The binder, an antibody Fv, covered a surface of the ribonuclease P protein component from Burkholderiaceae made up of two helices, the loops that follow them and a short neighbouring loop. This surface offered a mix of nonpolar side chains, charged groups and exposed backbone. All structures were computed rather than measured, and so was every verdict on whether an edit strengthened binding, weakened it or left it alone.

Target sequence: MKSSRIAELLKTRPATNGCWALYLEASINQQQPELGLAIAKKLAKRAVDRNKLKRLSRELIKSPAFGSKRDCVVKLRQAIGKNTQGKLRKHEQNTLRERLMELVHAAN

Starting design: VH: QVQLLQSGAELVRPGASVTLSCKASGYTFTDYQIHWVKQTPVRGLDWIGAFNPFKDSPASNQKVKGRAILTADKSSSTAYMELRSLTSEDSAVYYCTRFSTQIGMDVWGTGTTVTVSS VL: DVLMTQTPLSLPVSLGGQASISCRSSQSHLLKNSNKFLEWYLQKPGQSPKLLIYKASNRASGVPDRFSGSGSGTDFTLKISRVETEDLGVYYCFQLFFFTATFGGGTKLEIK

In silico complex, binder last:
Amino acid sequence: MKSSRIAELLKTRPATNGCWALYLEASINQQQPELGLAIAKKLAKRAVDRNKLKRLSRELIKSPAFGSKRDCVVKLRQAIGKNTQGKLRKHEQNTLRERLMELVHAAN
Amino acid sequence: QVQLLQSGAELVRPGASVTLSCKASGYTFTDYQIHWVKQTPVRGLDWIGAFNPFKDSPASNQKVKGRAILTADKSSSTAYMELRSLTSEDSAVYYCTRFSTQIGMDVWGTGTTVTVSS
Amino acid sequence: DVLMTQTPLSLPVSLGGQASISCRSSQSHLLKNSNKFLEWYLQKPGQSPKLLIYKASNRASGVPDRFSGSGSGTDFTLKISRVETEDLGVYYCFQLFFFTATFGGGTKLEIK
């Protein structure tokens, strides 16, 4: 998804929890729906951790429980690694996965 | 009329592969997922996996460990399931069914019997 | 792994009687949305399965109002009032959770 489209979706009203925001809008020009990822460096400073969260998001959006045909932006809302000097450890990754699963499972 | 037409019965040897087909008609193919379900007398119904033709994305049960390869051809409105490395435990009736997150599996195929010779 | 425990395995009833079928999930995560993909199916002899109930309590198109579903969390029930000969078959509950979907073991409804 192009960054300009991500910026457009970020101006709309998302579904949220403390960790994540999920933005859904109709695709432009009847193109196949796209996924945008907004994982800010200020919230996840290490590139390896941002890439882990991006892969997690791509995996979860492919669930059969997520039937949306709209363009989707997944945004991280909470800084990671608060007690681990900015590093994403397995327990926190599992928590973030579970929180995103809640939004994806509820979406329609 | 909405229909899912499944391919005919298969007799295969252990270790081989088989590809089952499921041709959809009477609706817009990309509006629904296609799910695959196995049936045996002992275990009843077992979910195998799903394919979303709109997202071009598969999902499958971890227990099949990638042996089930799910695909579709949008131009022919046909879903496919390839089963690899067959054993006698794969002898079953296999259904395709369409699925939506709004309603569930509301239309089913007639099933394909697969017999793996011992 | 998610287990769907369905009881009873066999359920004999008299014509015009009432039947009650239970389904219990071994997984309690996502309890707030446990109903969303909780479904009931009937497979009549010699036929493919047919959707009866979706979202735990909604009747599918053409399903008589003598079929009712209820429950939440991990415990779900299908009730059939005034059982008819057309109700003969095997009943399955089903739950989808993310990439895991599971059927119950089935309940064979037998009419005495």
């Amino acid at each position: 998804m192009k960054s300009s489209r991500i910026a457009e979706l970020l101006k709309t009203r998302p579904a949220t929890n403390g960790c994540w925001a999920l933005y859904l809008e109709a695709s432009i020009n009847q193109q196949q729906p796209e996924l945008g990822l907004a994982i800010a460096k200020k919230l996840a400073k290490r590139a390896v951790d941002r890439n882990k969260l991006k892969r997690l998001s791509r995996e979860l959006i492919k669930s059969p429980a997520f039937g949306s045909k709209r363009d989707c932006v997944v945004k991280l809302r909470q800084a990671i690694g608060k007690n681990t000097q900015g590093k994403l450890r397995k327990h926190e990754q599992n928590t973030l996965r579970e929180r995103l699963m809640e939004l994806v499972h509820a979406a329609n | 009329q909405v229909q899912l037409l499944q391919s005919g019965a298969e007799l295969v040897r252990p270790g081989a592969s088989v590809t089952l087909s499921c041709k959809a008609s009477g609706y817009t193919f990309t509006d629904y997922q296609i799910h695959w379900v196995k049936q045996t007398p002992v275990r009843g119904l077992d979910w195998i996996g799903a394919f979303n033709p709109f997202k071009d994305s598969p999902a499958s049960n971890q227990k099949v460990k990638g042996r089930a390869i799910l695909t579709a051809d949008k131009s022919s409105s046909t879903a496919y399931m390839e089963l690899r490395s067959l054993t006698s435990e794969d002898s079953a009736v296999y259904y395709c069914t369409r699925f939506s997150t709004q309603i569930g599996m509301d239309v089913w195929g007639t099933g394909t019997t697969v017999t793996v010779s011992s | 792994d998610v287990l769907m425990t369905q009881t009873p395995l066999s359920l004999p009833v008299s014509l015009g009687g009432q039947a009650s079928i239970s389904c219990r999930s071994s997984q309690s995560h996502l309890l707030k949305n446990s109903n969303k993909f909780l479904e009931w199916y009937l497979q009549k002899p010699g036929q493919s399965p047919k959707l009866l109930i979706y979202k735990a309590s909604n009747r599918a198109s053409g399903v008589p109002d003598r079929f009712s579903g209820s429950g939440s969390g991990t415990d779900f029930t299908l009730k059939i009032s005034r059982v008819e000969t057309e109700d003969l078959g095997v009943y399955y509950c089903f739950q989808l959770f993310f990439f895991t979907a599971t059927f119950g073991g089935g309940t064979k409804l037998e009419i005495k």

Residues are numbered sequentially along each chain, not by an antibody numbering scheme. Binder residues are marked heavy or light, and all others belong to the target.

In the starting design, the heavy chain met the loop running from S63 to R70 and the nearby Q32 and P33. Heavy D31 formed a salt bridge with K69, while heavy Q33 and heavy A59 lay against P64. The light chain reached both helices, with CDR-L3 spanning E59 to A65 as well as M101, and CDR-L1 gathered around H105. Each design was built from the best one so far, called the working design, and compared with it.

Light N33->L, in CDR-L1, was predicted to leave binding about the same. The asparagine had rested against H105 near the end of the target's last helix, and the leucine did likewise. Exchanging an amide for a nonpolar group of similar size apparently made little difference there, and the edit was not kept.

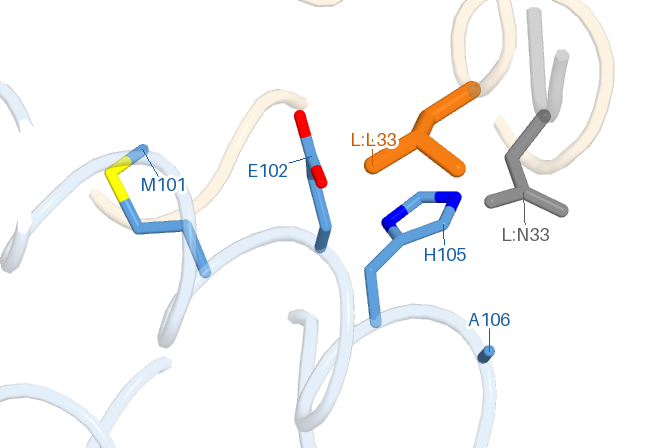
Light N33->L beside target M101, E102, H105 and A106, with the old side chain in gray, the new one in orange and target residues in blue. In every panel, a dashed line is a polar contact in that particular model; a bond that most other predictions lack is treated as absent in the text.

Heavy T101->M, in CDR-H3, gave a large predicted loss. The threonine had touched A65 and hydrogen-bonded to N108, the target's last residue. Methionine kept the A65 contact and reached G67 but lost the hydrogen bond. Heavy K55 gained a backbone hydrogen bond to Q32, while several light-chain contacts disappeared, including that of light F37 with A65. The site probably suited a short, polar side chain better than a long, nonpolar one, and threonine stayed.

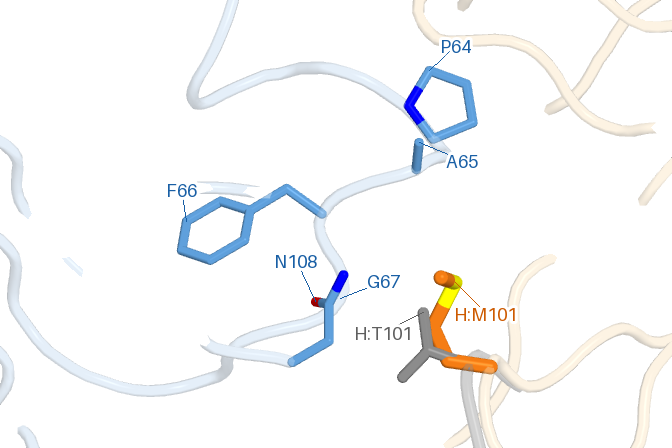
Heavy T101->M with target P64, A65, F66, G67 and N108.

With heavy F99->Y, also in CDR-H3, predicted binding was essentially unchanged. Either ring only grazed P64, and the added hydroxyl found no partner on the target. Small changes elsewhere may have offset one another: heavy T101 settled against N108 and heavy K55 bonded to Q32, while light F99 drew away from K62 and P64 and light K36 lost its hydrogen bond to A107. The starting sequence remained the working design.

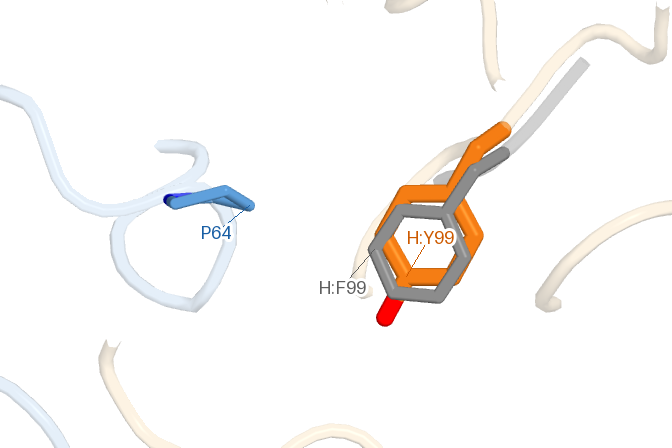
Heavy F99->Y near target P64.

Light L96->D, in CDR-L3, was predicted to bind far more weakly. The leucine had covered P64 and A65, a small nonpolar patch on the central loop. With aspartate, the antibody adopted a different pose, in which the new residue formed a salt bridge with K69 and a backbone hydrogen bond to R70. Burying a carboxylate against proline and alanine is costly, which may explain why the original arrangement was abandoned. The edit was discarded.

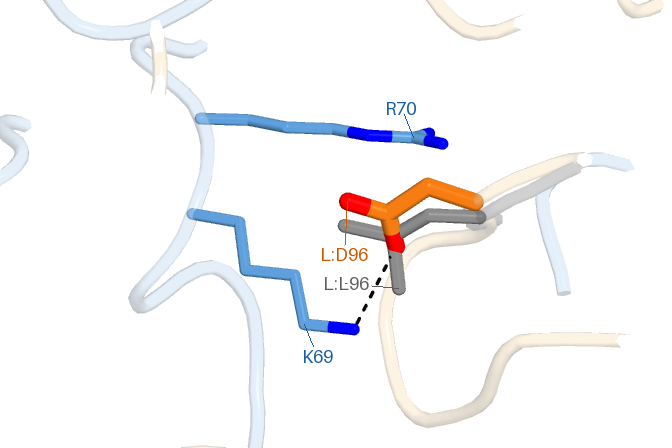
Light L96->D with target K69 and R70, showing the old binder laid onto the new pose.

Heavy K55->R, in CDR-H2, produced a predicted gain. The lysine had donated hydrogen bonds to the backbone of I61 and F66. Arginine instead lay against F66 and bonded to the backbone of S68. Its flat guanidinium group can both pack against other residues and donate hydrogen bonds to carbonyl oxygens, a combination that plausibly suited this stretch of loop. This became the working design.

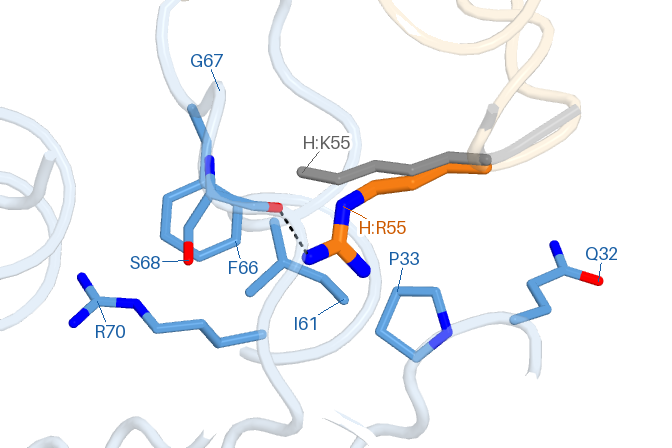
Heavy K55->R among target Q32, P33, I61, F66, G67, S68 and R70.

Light F37->Y, in CDR-L1, was predicted to bind more weakly. Phenylalanine had bridged A65 and H105, linking the central loop to the last helix. Tyrosine stayed on H105 and gained a hydrogen bond to N108, but gave up A65, which light F98 now touched. Heavy T101 also lost a contact with G67, light K36 its bond to A107, and light F97 its contact with M101. Accommodating the hydroxyl seemed to cost more than its hydrogen bond returned, so phenylalanine was retained.

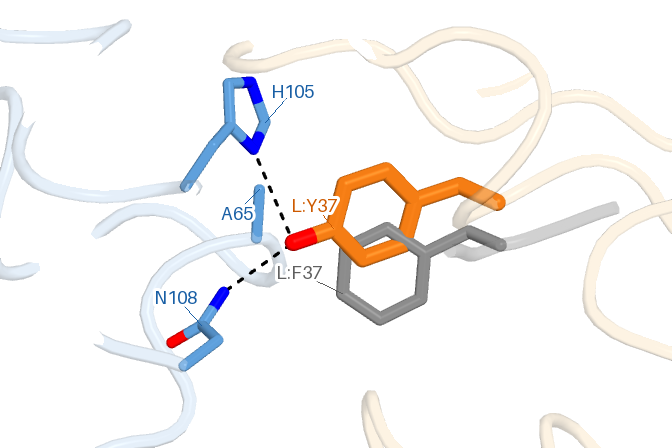
Light F37->Y with target A65, H105 and N108.

Light F98->N, in CDR-L3, brought no appreciable predicted change. The ring had lain against L60, S63, M101, V104 and H105, and the residue's backbone had hydrogen-bonded to S63. Asparagine kept that bond and the M101 contact and added a backbone hydrogen bond to H105, while light N33 lost its own bond to H105 and light F97 left M101. Despite its broad footprint, the ring appeared to be replaceable. The working design stayed as it was.

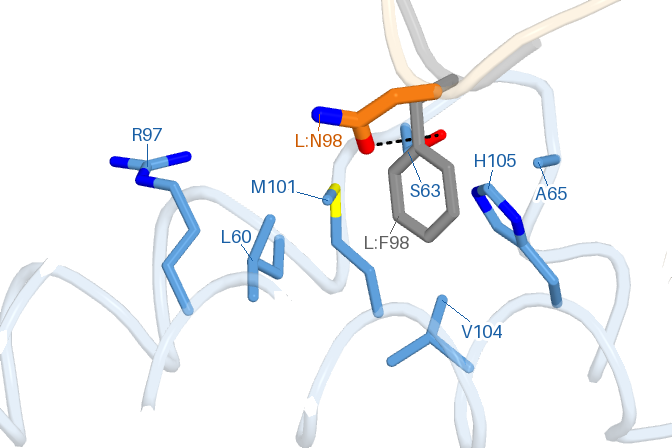
Light F98->N with target L60, S63, A65, R97, M101, V104 and H105.

Light N33->A was likewise neutral in the predictions. In the working design, the asparagine both touched H105 and made a backbone hydrogen bond to it, whereas alanine only brushed that residue. Together with the earlier leucine, this suggested that the position contributed little through its side chain. The edit was not adopted.

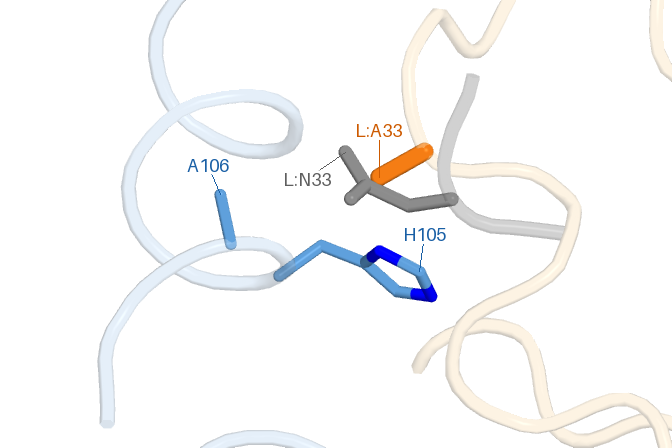
Light N33->A near target H105 and A106.

A large predicted loss followed heavy F99->L. The phenylalanine had made only glancing contact with P64, and leucine made no lasting contact with the target, so direct interactions did not explain the size of the effect. Elsewhere, heavy T101 left G67 and light N33 and light K36 lost hydrogen bonds to H105 and A107, although light F99 reached R97. Since tyrosine had been tolerated, an aromatic ring here may have supported the shape of CDR-H3 or its fit against the light chain. Phenylalanine stayed.

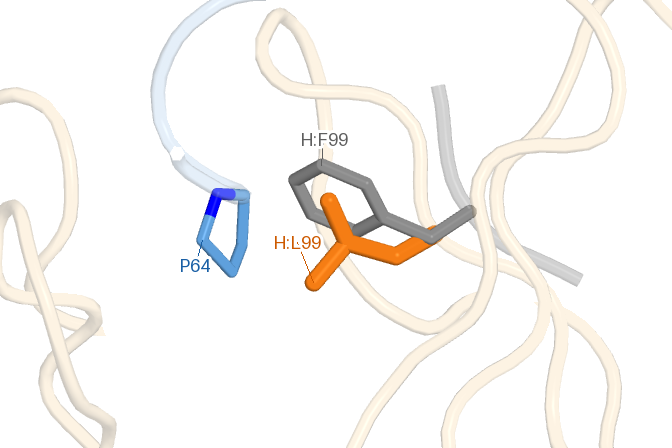
Heavy F99->L near target P64.

Heavy F54->L, in CDR-H2, was predicted to bind more tightly. Leucine did what phenylalanine had done, lying against P33 and K69 and making a backbone hydrogen bond to Q32. The only new interaction was a hydrogen bond elsewhere, from heavy Q102 to N108. The smaller side chain may have fitted more easily between the proline and the lysine's aliphatic stem, but the contacts did not establish a cause. The edit joined heavy K55->R in the working design.

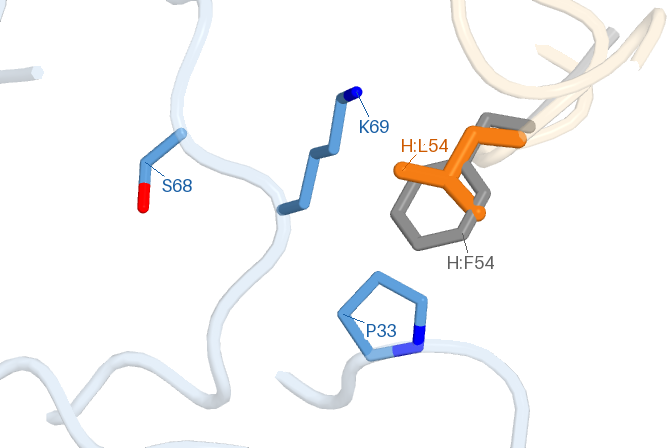
Heavy F54->L with target P33, S68 and K69.

Heavy R55->L was predicted to weaken binding greatly. By this stage the arginine lay against P33, I61 and F66 and hydrogen-bonded to the backbone of S68 and R70. Leucine, shorter and without a side-chain donor, only skimmed Q32, P33, I61 and K62. Light K36 shifted from A107 to N108, and heavy T101 and heavy Q102 lost their contacts with G67 and N108, respectively. Nonpolar bulk seemed a poor substitute for a long side chain able to bond to the loop's backbone, and arginine was kept.

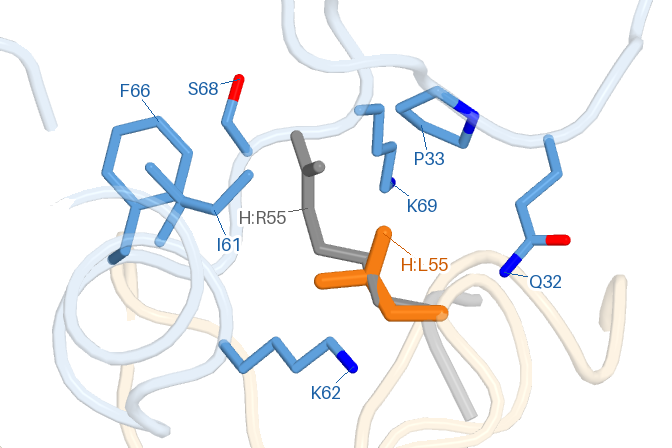
Heavy R55->L among target Q32, P33, I61, K62, F66, S68 and K69.

For light F98->A, predicted binding stayed about level. Alanine preserved the backbone hydrogen bond to S63 and the contact with M101, while giving up the packing on L60, S63, V104 and H105. Phenylalanine, asparagine and alanine had thus fared alike, suggesting that the interactions they shared mattered more than side-chain size. The edit was not carried forward.

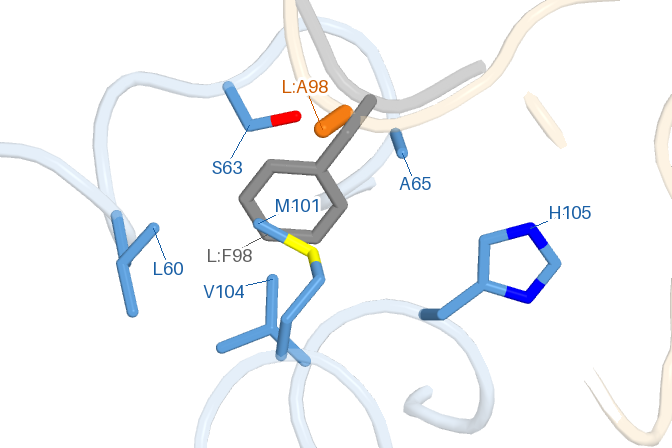
Light F98->A with target L60, S63, A65, M101, V104 and H105.

Light L38->R, in CDR-L1, yielded a predicted gain. Neither residue made steady contact with the target. Light K32 acquired a backbone hydrogen bond to H105, and light F99 lost a contact with L60. The edit may have acted indirectly, by adjusting how CDR-L1 sat against the last helix, though the contacts left this uncertain. It was added to the working design.

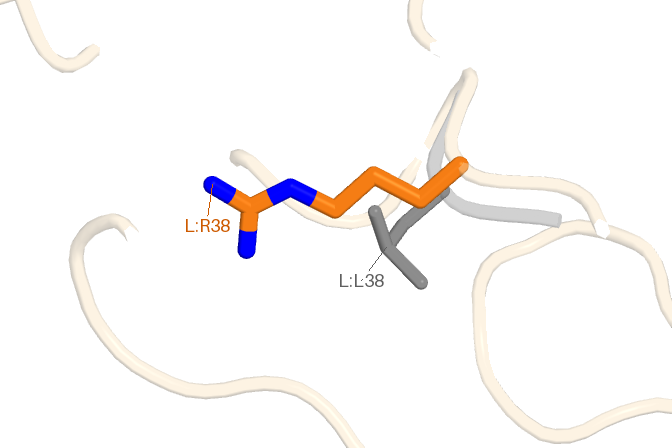
Light L38->R, with no target residue close enough to be drawn.

Heavy R55->L, now made in the presence of light R38, again gave a large predicted loss. Leucine held on to P33 but lost the arginine's contact with F66 and its hydrogen bonds to the backbone of S68 and R70. This time no other contacts changed, which strengthened the inference that the arginine's own interactions accounted for the difference. Arginine remained in place.

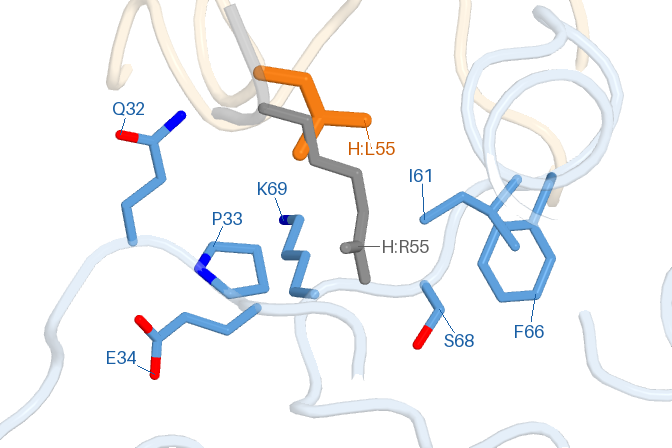
Heavy R55->L among target Q32, P33, E34, I61, F66, S68 and K69.

Heavy D56->Y, in CDR-H2, made no clear difference to predicted binding. The aspartate had been at the very edge of contact with Q32, and tyrosine did not engage the target steadily. The position appeared too peripheral for either the charge or the ring to matter much, and the edit was set aside.

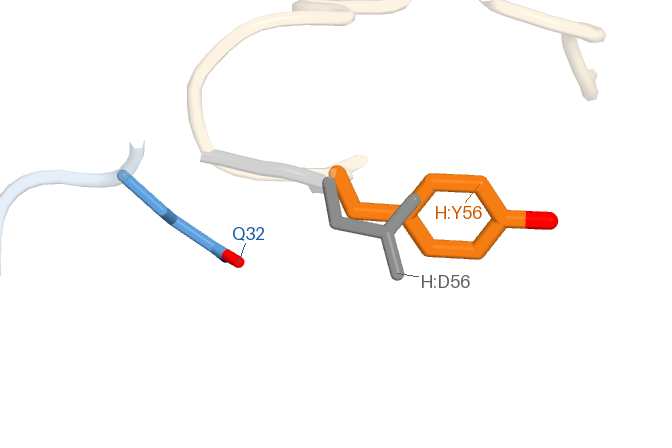
Heavy D56->Y near target Q32.

Light F97->Y, in CDR-L3, led to a predicted loss. Tyrosine kept the phenylalanine's contact with M101 and extended to H105. However, light L31 lost its packing on E102 and H105, and light K32 lost its backbone hydrogen bond to H105. The hydroxyl may have crowded CDR-L1 away from the helix, so that the added contact came at its neighbours' expense. The working design kept phenylalanine.

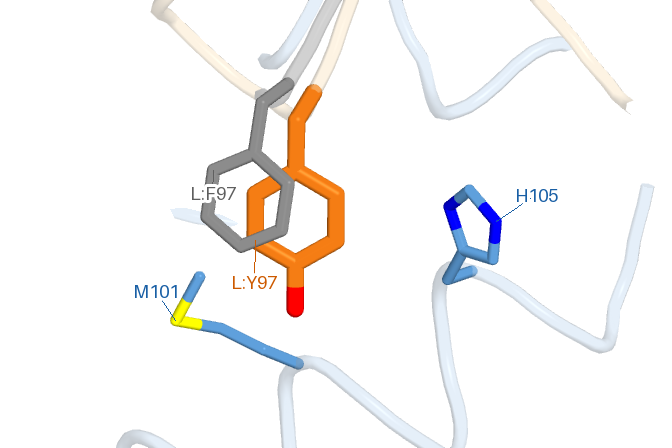
Light F97->Y with target M101 and H105.

Light L96->F was predicted to bind more weakly. The ring covered P64 and A65 just as leucine had, and the only contact lost was that of light F99 with K62, too little to explain the result. Taken with the aspartate design, it suggested that this patch favored a nonpolar side chain of moderate size. Leucine was retained.

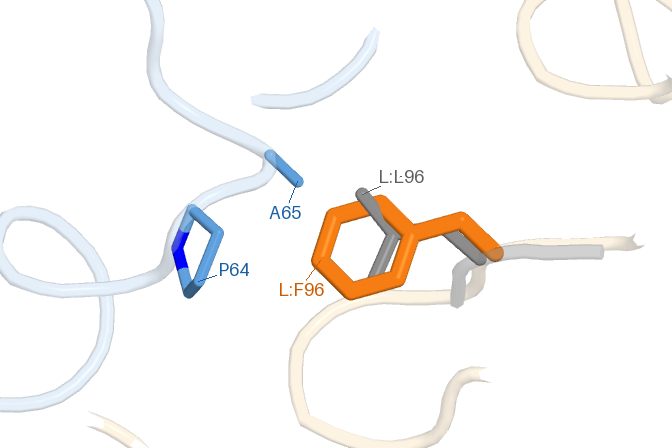
Light L96->F with target P64 and A65.

The best design overall carried heavy F54->L/K55->R and light L38->R. It was predicted to bind far more tightly than the starting design, and its interface was modelled with confidence.

Final design: VH: QVQLLQSGAELVRPGASVTLSCKASGYTFTDYQIHWVKQTPVRGLDWIGAFNPLRDSPASNQKVKGRAILTADKSSSTAYMELRSLTSEDSAVYYCTRFSTQIGMDVWGTGTTVTVSS VL: DVLMTQTPLSLPVSLGGQASISCRSSQSHLLKNSNKFREWYLQKPGQSPKLLIYKASNRASGVPDRFSGSGSGTDFTLKISRVETEDLGVYYCFQLFFFTATFGGGTKLEIK

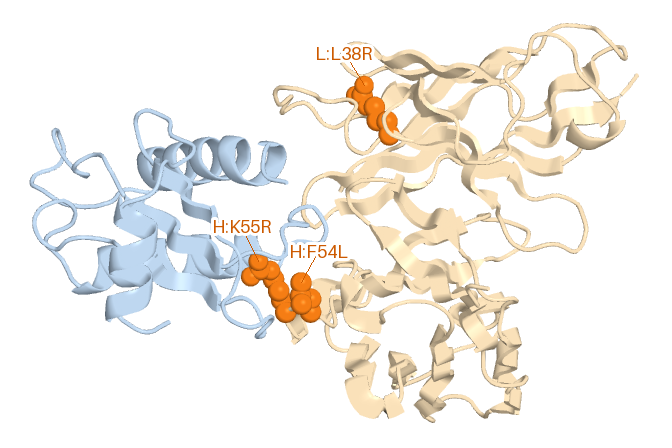
The whole final complex, with the target in pale blue, the binder in pale orange and the side chains that differ from the start as orange spheres.

On this target, the predictions favored a binder that gripped the loop from S63 to R70 and the helical face around M101 and H105 together. The clearest preference was at heavy 55, for a long hydrogen-bond donor, ideally arginine, that could lie on F66 and reach the backbone of S68 and R70. Next to it, leucine was preferred to phenylalanine at heavy 54, against P33 and K69. The patch at P64 and A65 was best served by leucine at light 96 and a small, polar threonine at heavy 101, and the helical face by phenylalanines at light 37 and light 97. Two positions with little or no target contact also counted, with an aromatic ring favored at heavy 99 and arginine at light 38. The salt bridge from heavy D31 to K69 and the contacts of heavy Q33, light K36 and light F99 were present in both the starting and final designs, but these residues were never edited.

Light 33, light 98 and heavy 56 tolerated the substitutions tried. The predictions argued against leucine at heavy 55 or heavy 99, a negative charge or a larger ring at light 96, methionine at heavy 101, and an added hydroxyl at light 37 or light 97, even where the new side chain picked up a contact of its own.